The starting design is a 93-residue helical minibinder set against the outer-membrane lipoprotein carrier protein of Vibrio vulnificus. Its third and fourth helices lie along the target's strands, and the loop between them reaches into a patch of aromatic and aliphatic side chains. Every structure and binding outcome described here is computed, and none has been measured.

Target sequence: NPQQELNQRLGMNDGFSANFNQTVTSPEGEVVMEGEGSVDIARPSLFRWSTSLPDENLLVSDGKTLWYYSPFIEQVSIYWQEQAVQQTPFVLLTRNQSSDWENYQITQDGNVFTLVPKAADSTQGQFQIDIDAKGIVHGFNVIEQDGQKGIFKFTDMKLGKPAAARFTFNIPEGVEVDDQRN

Starting binder sequence: MSVLEEIKEFFREFSREFPSNVSPELLEEFLDIAEEYVKKGDLKEMMRKLSRAFRRENPIHFNPAIGVFFYKLRKLIEEVLGDEFEYYFSRRR

Structure prediction before any mutation:
Amino acid sequence: NPQQELNQRLGMNDGFSANFNQTVTSPEGEVVMEGEGSVDIARPSLFRWSTSLPDENLLVSDGKTLWYYSPFIEQVSIYWQEQAVQQTPFVLLTRNQSSDWENYQITQDGNVFTLVPKAADSTQGQFQIDIDAKGIVHGFNVIEQDGQKGIFKFTDMKLGKPAAARFTFNIPEGVEVDDQRN
Amino acid sequence: MSVLEEIKEFFREFSREFPSNVSPELLEEFLDIAEEYVKKGDLKEMMRKLSRAFRRENPIHFNPAIGVFFYKLRKLIEEVLGDEFEYYFSRRR
């Protein structure tokens, strides 16, 4: 059962930090963007995702609230984390709740798990998660309905819970708040 | 072509390339935002308004299209404005 296997693998480690590389390809397969940064994850539900290239941004969640900070335009967008669960494999990587999987058909090919939305008219694309039998995440892909693909590869993996301070965010003075919480 | 027309053409081209992320209604909103804020000379506020609208309609922060959109838009503005880019994006006063 791929769902059980994925959930078991996600539960094997309580956190990690890593560097990442990102590639975005167009529906025609051409590279349109490359990026890099770092990630910190502490299960359940805590994460920090810091992009340094091409543009600096920061995504942080303390398990309930999610902040997306764009220093260049001095704006922070705020979401409830639960709002994000349905549309991003990154949040799923930090969780191991069985209810998260109910909206997906999950298949497995070796260490690669593919999550396809069950709803025929869904606007969501597909997610692919590369997680090995020891529960180590090596990367993930976001594949949009039109064929656009975001490809993320982790490097320099360090297992273990990062410090709790990594998962807090204080809105800097002068930053516009874009409150997307519903 | 003016900065405004360059930005509008970028929006139209992007919406054709990524139609699942930019509906006709969102495209019209992008065009209206650019019309207002480029004319006011407030390109940072333009970017903020575009971000709010894009993220409202595409609420996921790892959406590849959002990253591509803002990366390409920033590069376009940098190219068109040259040395004046910092003036519009520096925090003033």

Round 1 makes K44M, R48H, P59M and P64Y, and predicted affinity falls. Binder K44 and R48 both form salt bridges with target E74; their replacements still touch target I73 but give up that charge pairing, a plausible cost. In the binder, M59 gains a backbone hydrogen bond to target Q87, and Y64 shifts toward target V142 and F152.

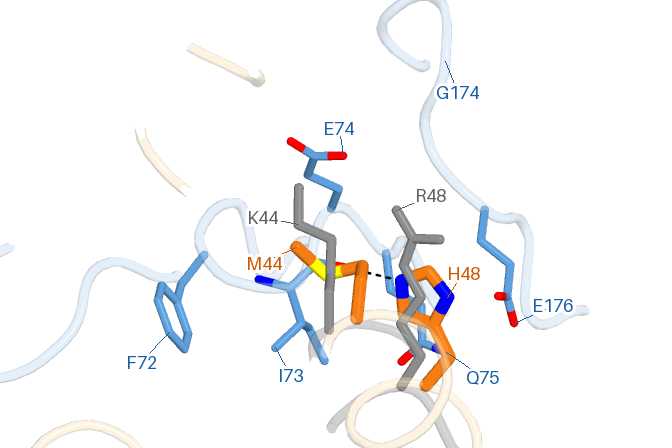
R48H and K44M near target I73, E74 and E176, with old side chains in gray, new ones in orange and target residues in blue. Here and below, any dashes link polar atoms that lie close in one sampled model; only those that persist from model to model count as bonds in the text.

Round 2 tries S51Q, R52I and F62I on the start, with little change in predicted affinity. Binder Q51 hydrogen-bonds to target S70 instead of Q75, and binder I52 gives up salt bridges to target E176 and D178. The isoleucine at 62 occupies the phenylalanine's place among target W49, L59, F90 and F152.

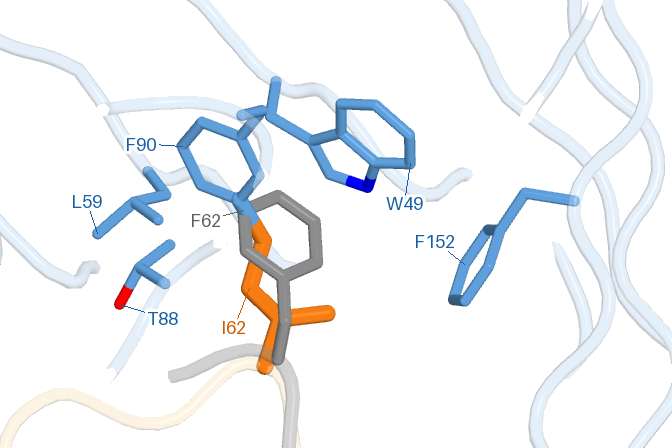
F62I among target W49, L59, T88, F90 and F152.

In round 3, F62I comes with G67E, and predicted affinity rises slightly. Where glycine only grazed target M33, the glutamate rests against it and hydrogen-bonds to target Q22. Binder I62 keeps target W49, F90 and F152. The added polar contact may help, though neither substitution is tested alone. This becomes the current lead.

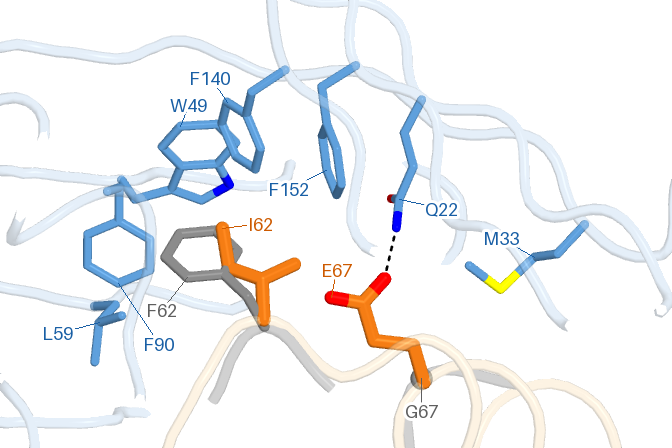
F62I and G67E with target Q22, M33, W49, F90 and F152.

Round 4 combines E45G, R52I, R56K and V68A; predicted affinity holds level. Removing binder E45 takes a negative charge away from target E176, but the salt bridges of binder R52 go too, and alanine at 68 scarcely reaches target V24, V32 and M33. Binder position 56 stays peripheral. Gains and losses may cancel.

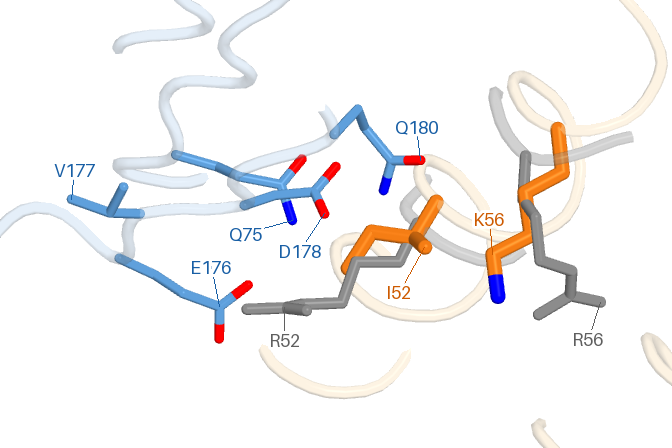
R52I and R56K near target E176, D178 and Q180.

With R52I, R55I and F70Q in round 5, predicted affinity rises slightly. Binder I52 trades salt bridges for close contact with target Q75 and D178. Binder I55 loses a hydrogen bond to target Y68 but lies against its ring and that of target Y79, a suitable setting for an aliphatic side chain. Binder Q70 makes only glancing contact. All three are carried forward in the current lead.

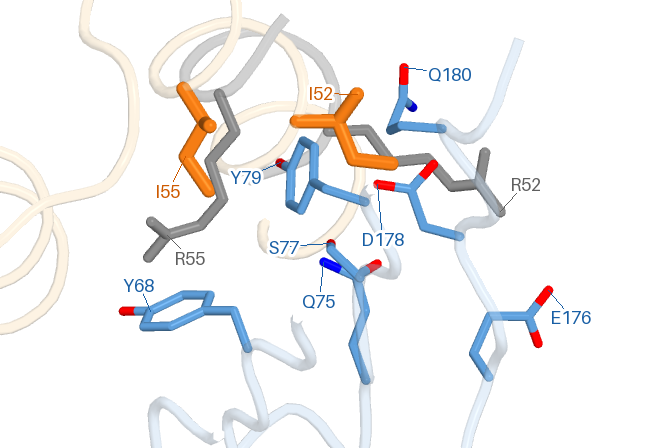
R52I and R55I beside target Y68, Q75, Y79 and D178.

Round 6 brings S20N and H61T, leaving predicted affinity about where it was. The hydrogen bond from binder position 20 moves from target D146 to E144. Threonine at 61 keeps the histidine's contact with target T88 and adds P89, so both loop positions do much the same job as before.

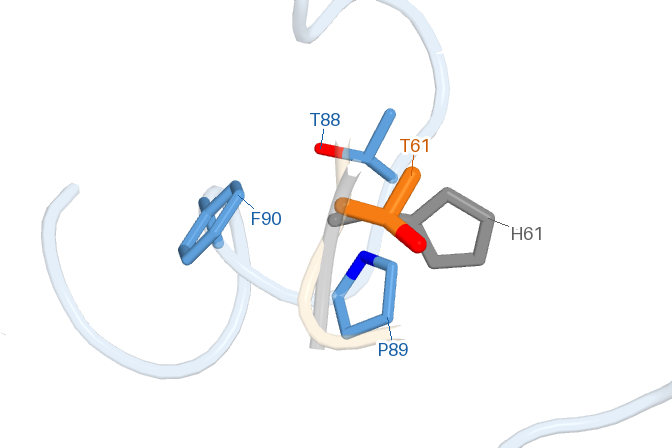
H61T next to target T88, P89 and F90.

S51Q, R56K and E67G make up round 7, and predicted affinity barely moves. Glycine at 67 drops the hydrogen bonds to target Q22, T51 and N57, while binder Q51 gains one to target S70 and leans on I73. Binder K56 has no stable partner. The glutamine may offset the lost glutamate.

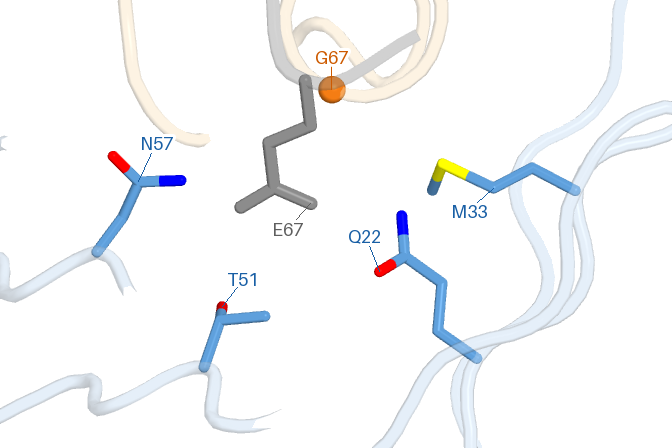
E67G opposite target Q22, M33, T51 and N57.

Round 8 tests E17L, I62V, E67H and V68F, and predicted affinity falls. The smaller valine at 62 loses target P89, F90 and L93, suggesting a less well filled pocket. Histidine at 67 exchanges the glutamate's hydrogen bonds for one to target Y68, binder F68 touches target V32 in place of V24, and binder L17 remains at the margin. The cost could lie with several of these.

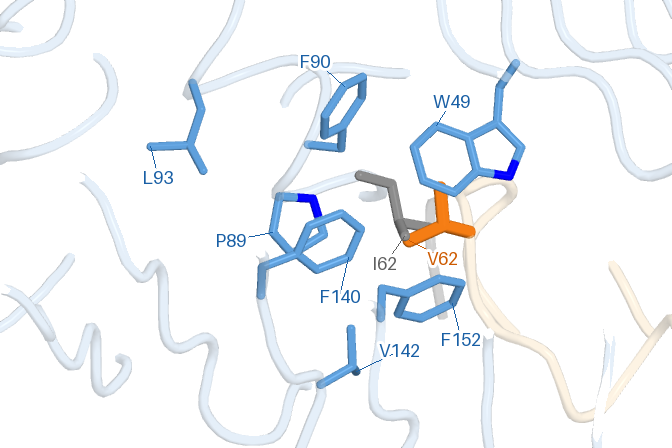
I62V among target W49, P89, F90, L93, F140 and F152.

For round 9, S51Q, R56K and I60D give essentially unchanged predicted affinity. Aspartate at 60 leaves the isoleucine's site on target L59, Y68 and Y79 to hydrogen-bond with T88. The pose shifts and binder H61 moves onto target L59 and Y68, perhaps compensating. Binder Q51 again reaches target S70, while binder K56 hardly engages.

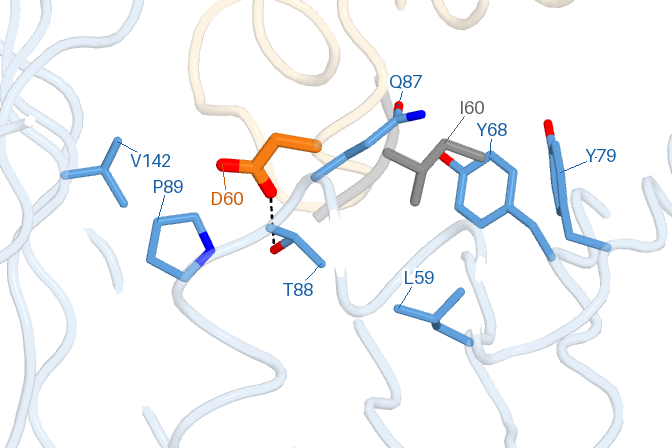
I60D with target L59, Y68, Y79 and T88.

Round 10 pairs I66L with E67G; predicted affinity falls. The leucine gains contact with target Y68, but the glycine forfeits hydrogen bonds to target Q22, T51 and N57 and the contact with M33. That loss is the likelier cause, since here, unlike in round 7, there is no binder Q51 to make up for it.

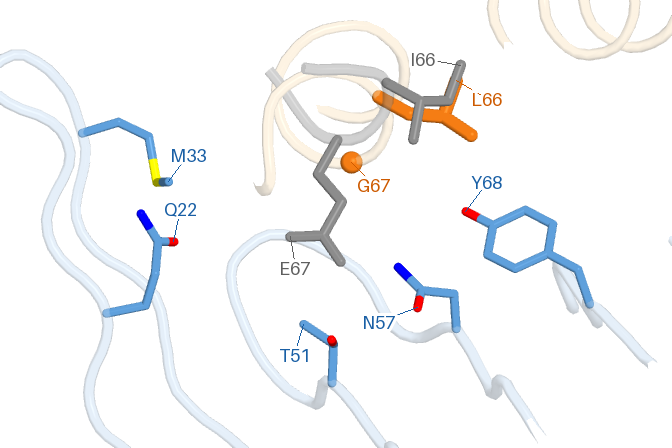
E67G and I66L near target Q22, M33, N57 and Y68.

Round 11 introduces E45Q, S51Q, I60D and I66L, and predicted affinity rises. Binder Q51 hydrogen-bonds to target S70 and lies against I73, which serine hardly reached. As binder position 60 withdraws from target L59, binder H61 takes up that contact. Binder Q45 and L66 only skim the target, although the glutamine does remove a negative charge near target E176. S51Q and I60D also appeared in round 9 without a gain, and the contacts do not fully explain the difference. All four join the current lead.

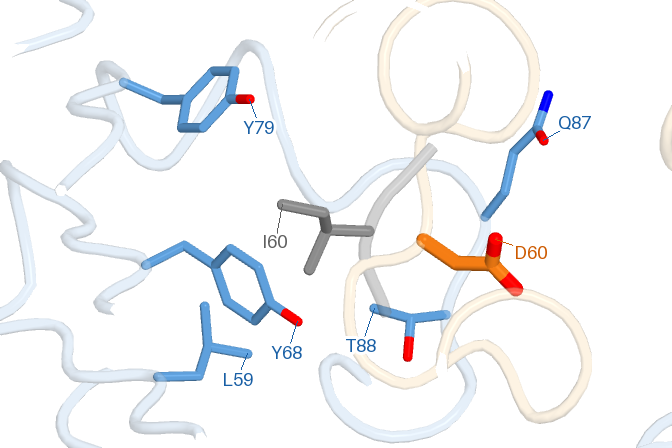
I60D near target L59, Y68, Y79, Q87 and T88.

In round 12, with R48S, P59L, E67L and R74V, predicted affinity falls sharply. Binder R48 hydrogen-bonds to the backbone of target I73 and E74 and pairs with the charges of E74 and E176; serine offers only a hydrogen bond to target Q75. Binder V74 loses the salt bridge to target D55, binder L67 loses the hydrogen bond to target Q22, and the leucine at 59 moves onto target Y79 and A84. Stripping several polar anchors together probably accounts for the size of the drop.

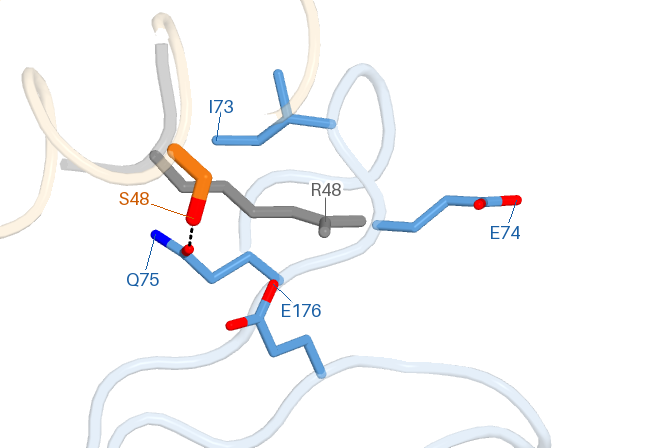
R48S beside target I73, E74, Q75 and E176.

Round 13 applies N21L, I52K and I62Q, and predicted affinity falls. Binder K52 makes a salt bridge with target D178, and binder L21 stays at the edge. Glutamine at 62 hydrogen-bonds to target W49 but loses F152. Burying an amide among hydrophobic side chains is usually costly and may outweigh the new bonds.

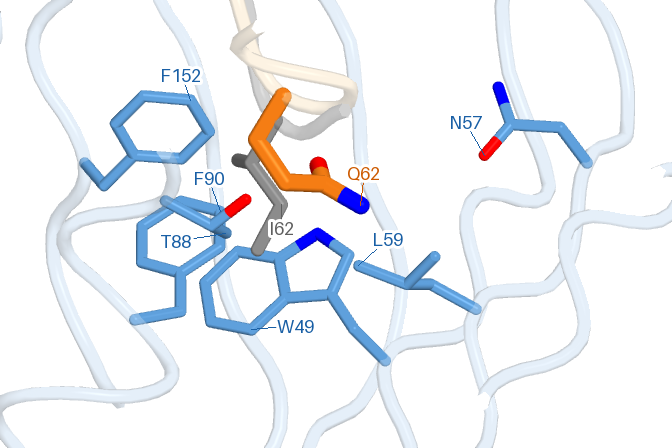
I62Q among target W49, L59, F90 and F152.

Q51Y, I62V and R74Y follow in round 14, where predicted affinity falls. Binder Y51 still touches target S70 but without the hydrogen bond, and binder Y74 keeps target F72 while losing the salt bridge to D55. Valine at 62 exchanges target L59 and F152 for P89 and F140. Any of these could contribute.

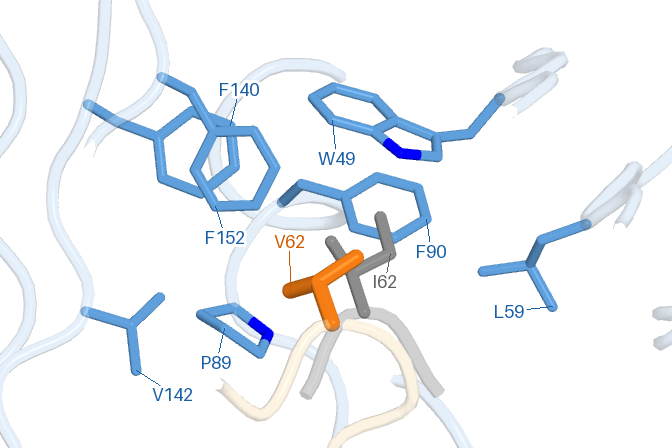
I62V with target W49, L59, P89, F90, F140 and F152.

Round 15 makes E17L, K44Y, Y71N and R74V, bringing a fall in predicted affinity. The salt bridges from binder K44 to target E74 and from binder R74 to target D55 both disappear. Asparagine at 71 hydrogen-bonds to target D55 but leaves M33, and binder L17 does little. As in round 1, lost charge pairing is a reasonable suspect.

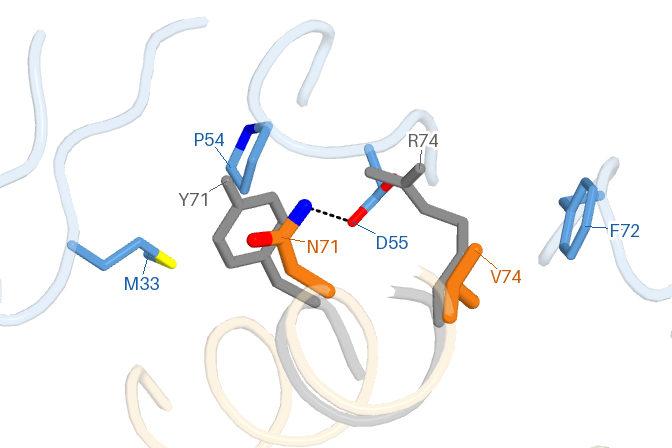
Y71N and R74V near target M33, P54, D55 and F72.

With F18Q and E67Y in round 16, predicted affinity is about the same. Binder Q18 turns a nonpolar contact with target Q148 into a hydrogen bond. Tyrosine at 67 spreads over target Q22, M33 and F152 and hydrogen-bonds to W49, which may stand in for the glutamate's bond to Q22.

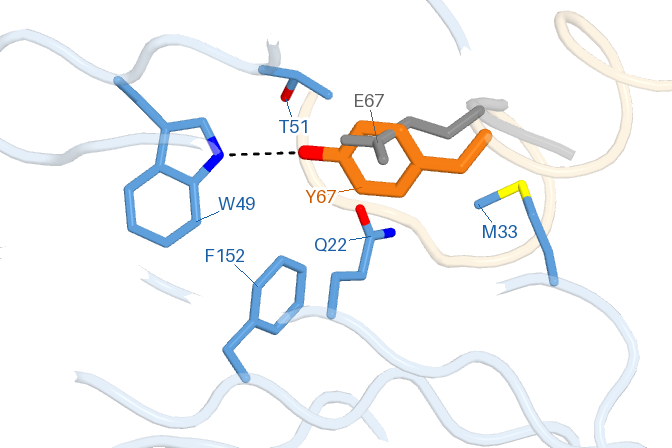
E67Y among target Q22, M33, W49 and F152.

Round 17 tries Y71W and F89Y, and predicted affinity stays flat. Binder W71 covers target M33 and P54 as the tyrosine did, and binder Y89 remains against target F72. Exchanging one aromatic ring for another appears to preserve what these sites need.

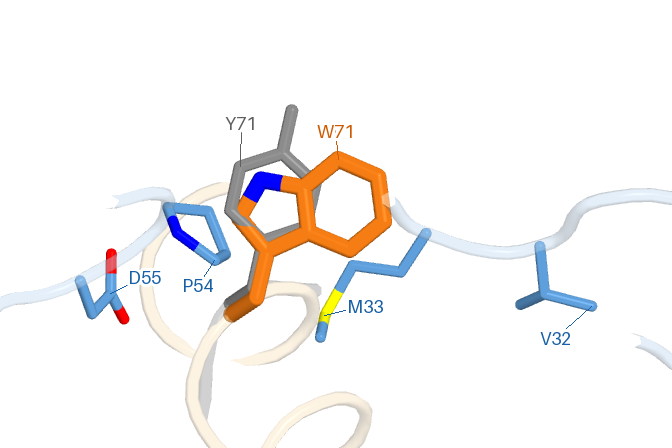
Y71W beside target V32, M33, P54 and D55.

Round 18 combines S20H, R48V and P59A; predicted affinity falls steeply. Valine at 48 touches target I73 and Q75 but can supply neither the arginine's hydrogen bonds to the backbone nor its salt bridges. Binder A59 keeps target Q87 and binder H20 gains contacts with target T123 and Q145, so the missing arginine is the most likely cause.

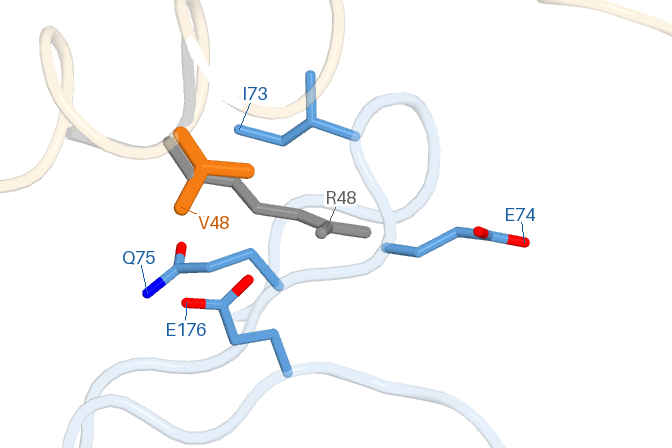
R48V beside target I73, E74, Q75 and E176.

The best design overall is that of round 11, with predicted affinity far above the start's. It carries E45Q, S51Q, R52I, R55I, I60D, F62I, I66L, G67E and F70Q, and its interface is modelled with confidence.

Final binder sequence: MSVLEEIKEFFREFSREFPSNVSPELLEEFLDIAEEYVKKGDLKQMMRKLQIAFIRENPDHINPALEVFQYKLRKLIEEVLGDEFEYYFSRRR

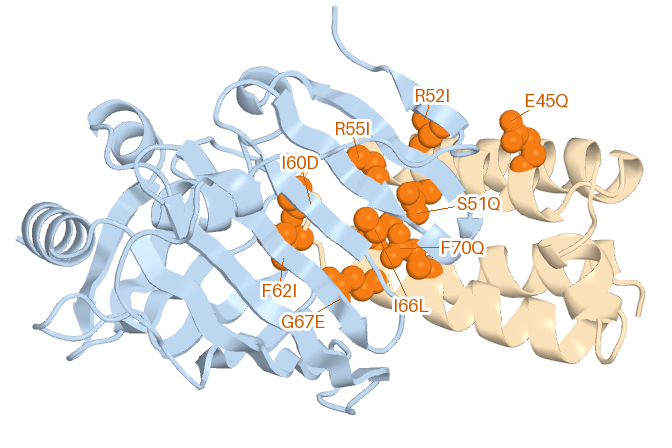
The whole final complex, with the target in pale blue, the binder in pale orange and side chains that differ from the start as orange spheres.

The predictions favor a binder with a hydrophobic center flanked by charged anchors, though substitutions came in groups and each position's role is an inference. Arginine at binder position 48 has the strongest support: it grips the backbone of target I73 and E74 along with the nearby glutamates, and every variant lacking it fares worse. Binder K44 and R74, facing target E74 and D55, are likewise best kept positive. At binder position 62, isoleucine or phenylalanine suits the pocket around target W49, F90 and F152, whereas designs with the smaller valine or polar glutamine lose predicted affinity.

Around these, the predictions favor glutamine at binder position 51 to reach target S70, and accept isoleucine at binder positions 52 and 55. Binder position 67 suits a side chain that both touches target M33 and makes a hydrogen bond, as glutamate and tyrosine do. Aromatic rings at binder positions 71 and 89 cover target M33, P54 and F72, with some freedom in the choice of ring. The changes to avoid are shrinking or polarizing the central hydrophobic residue and replacing the basic anchors with neutral side chains.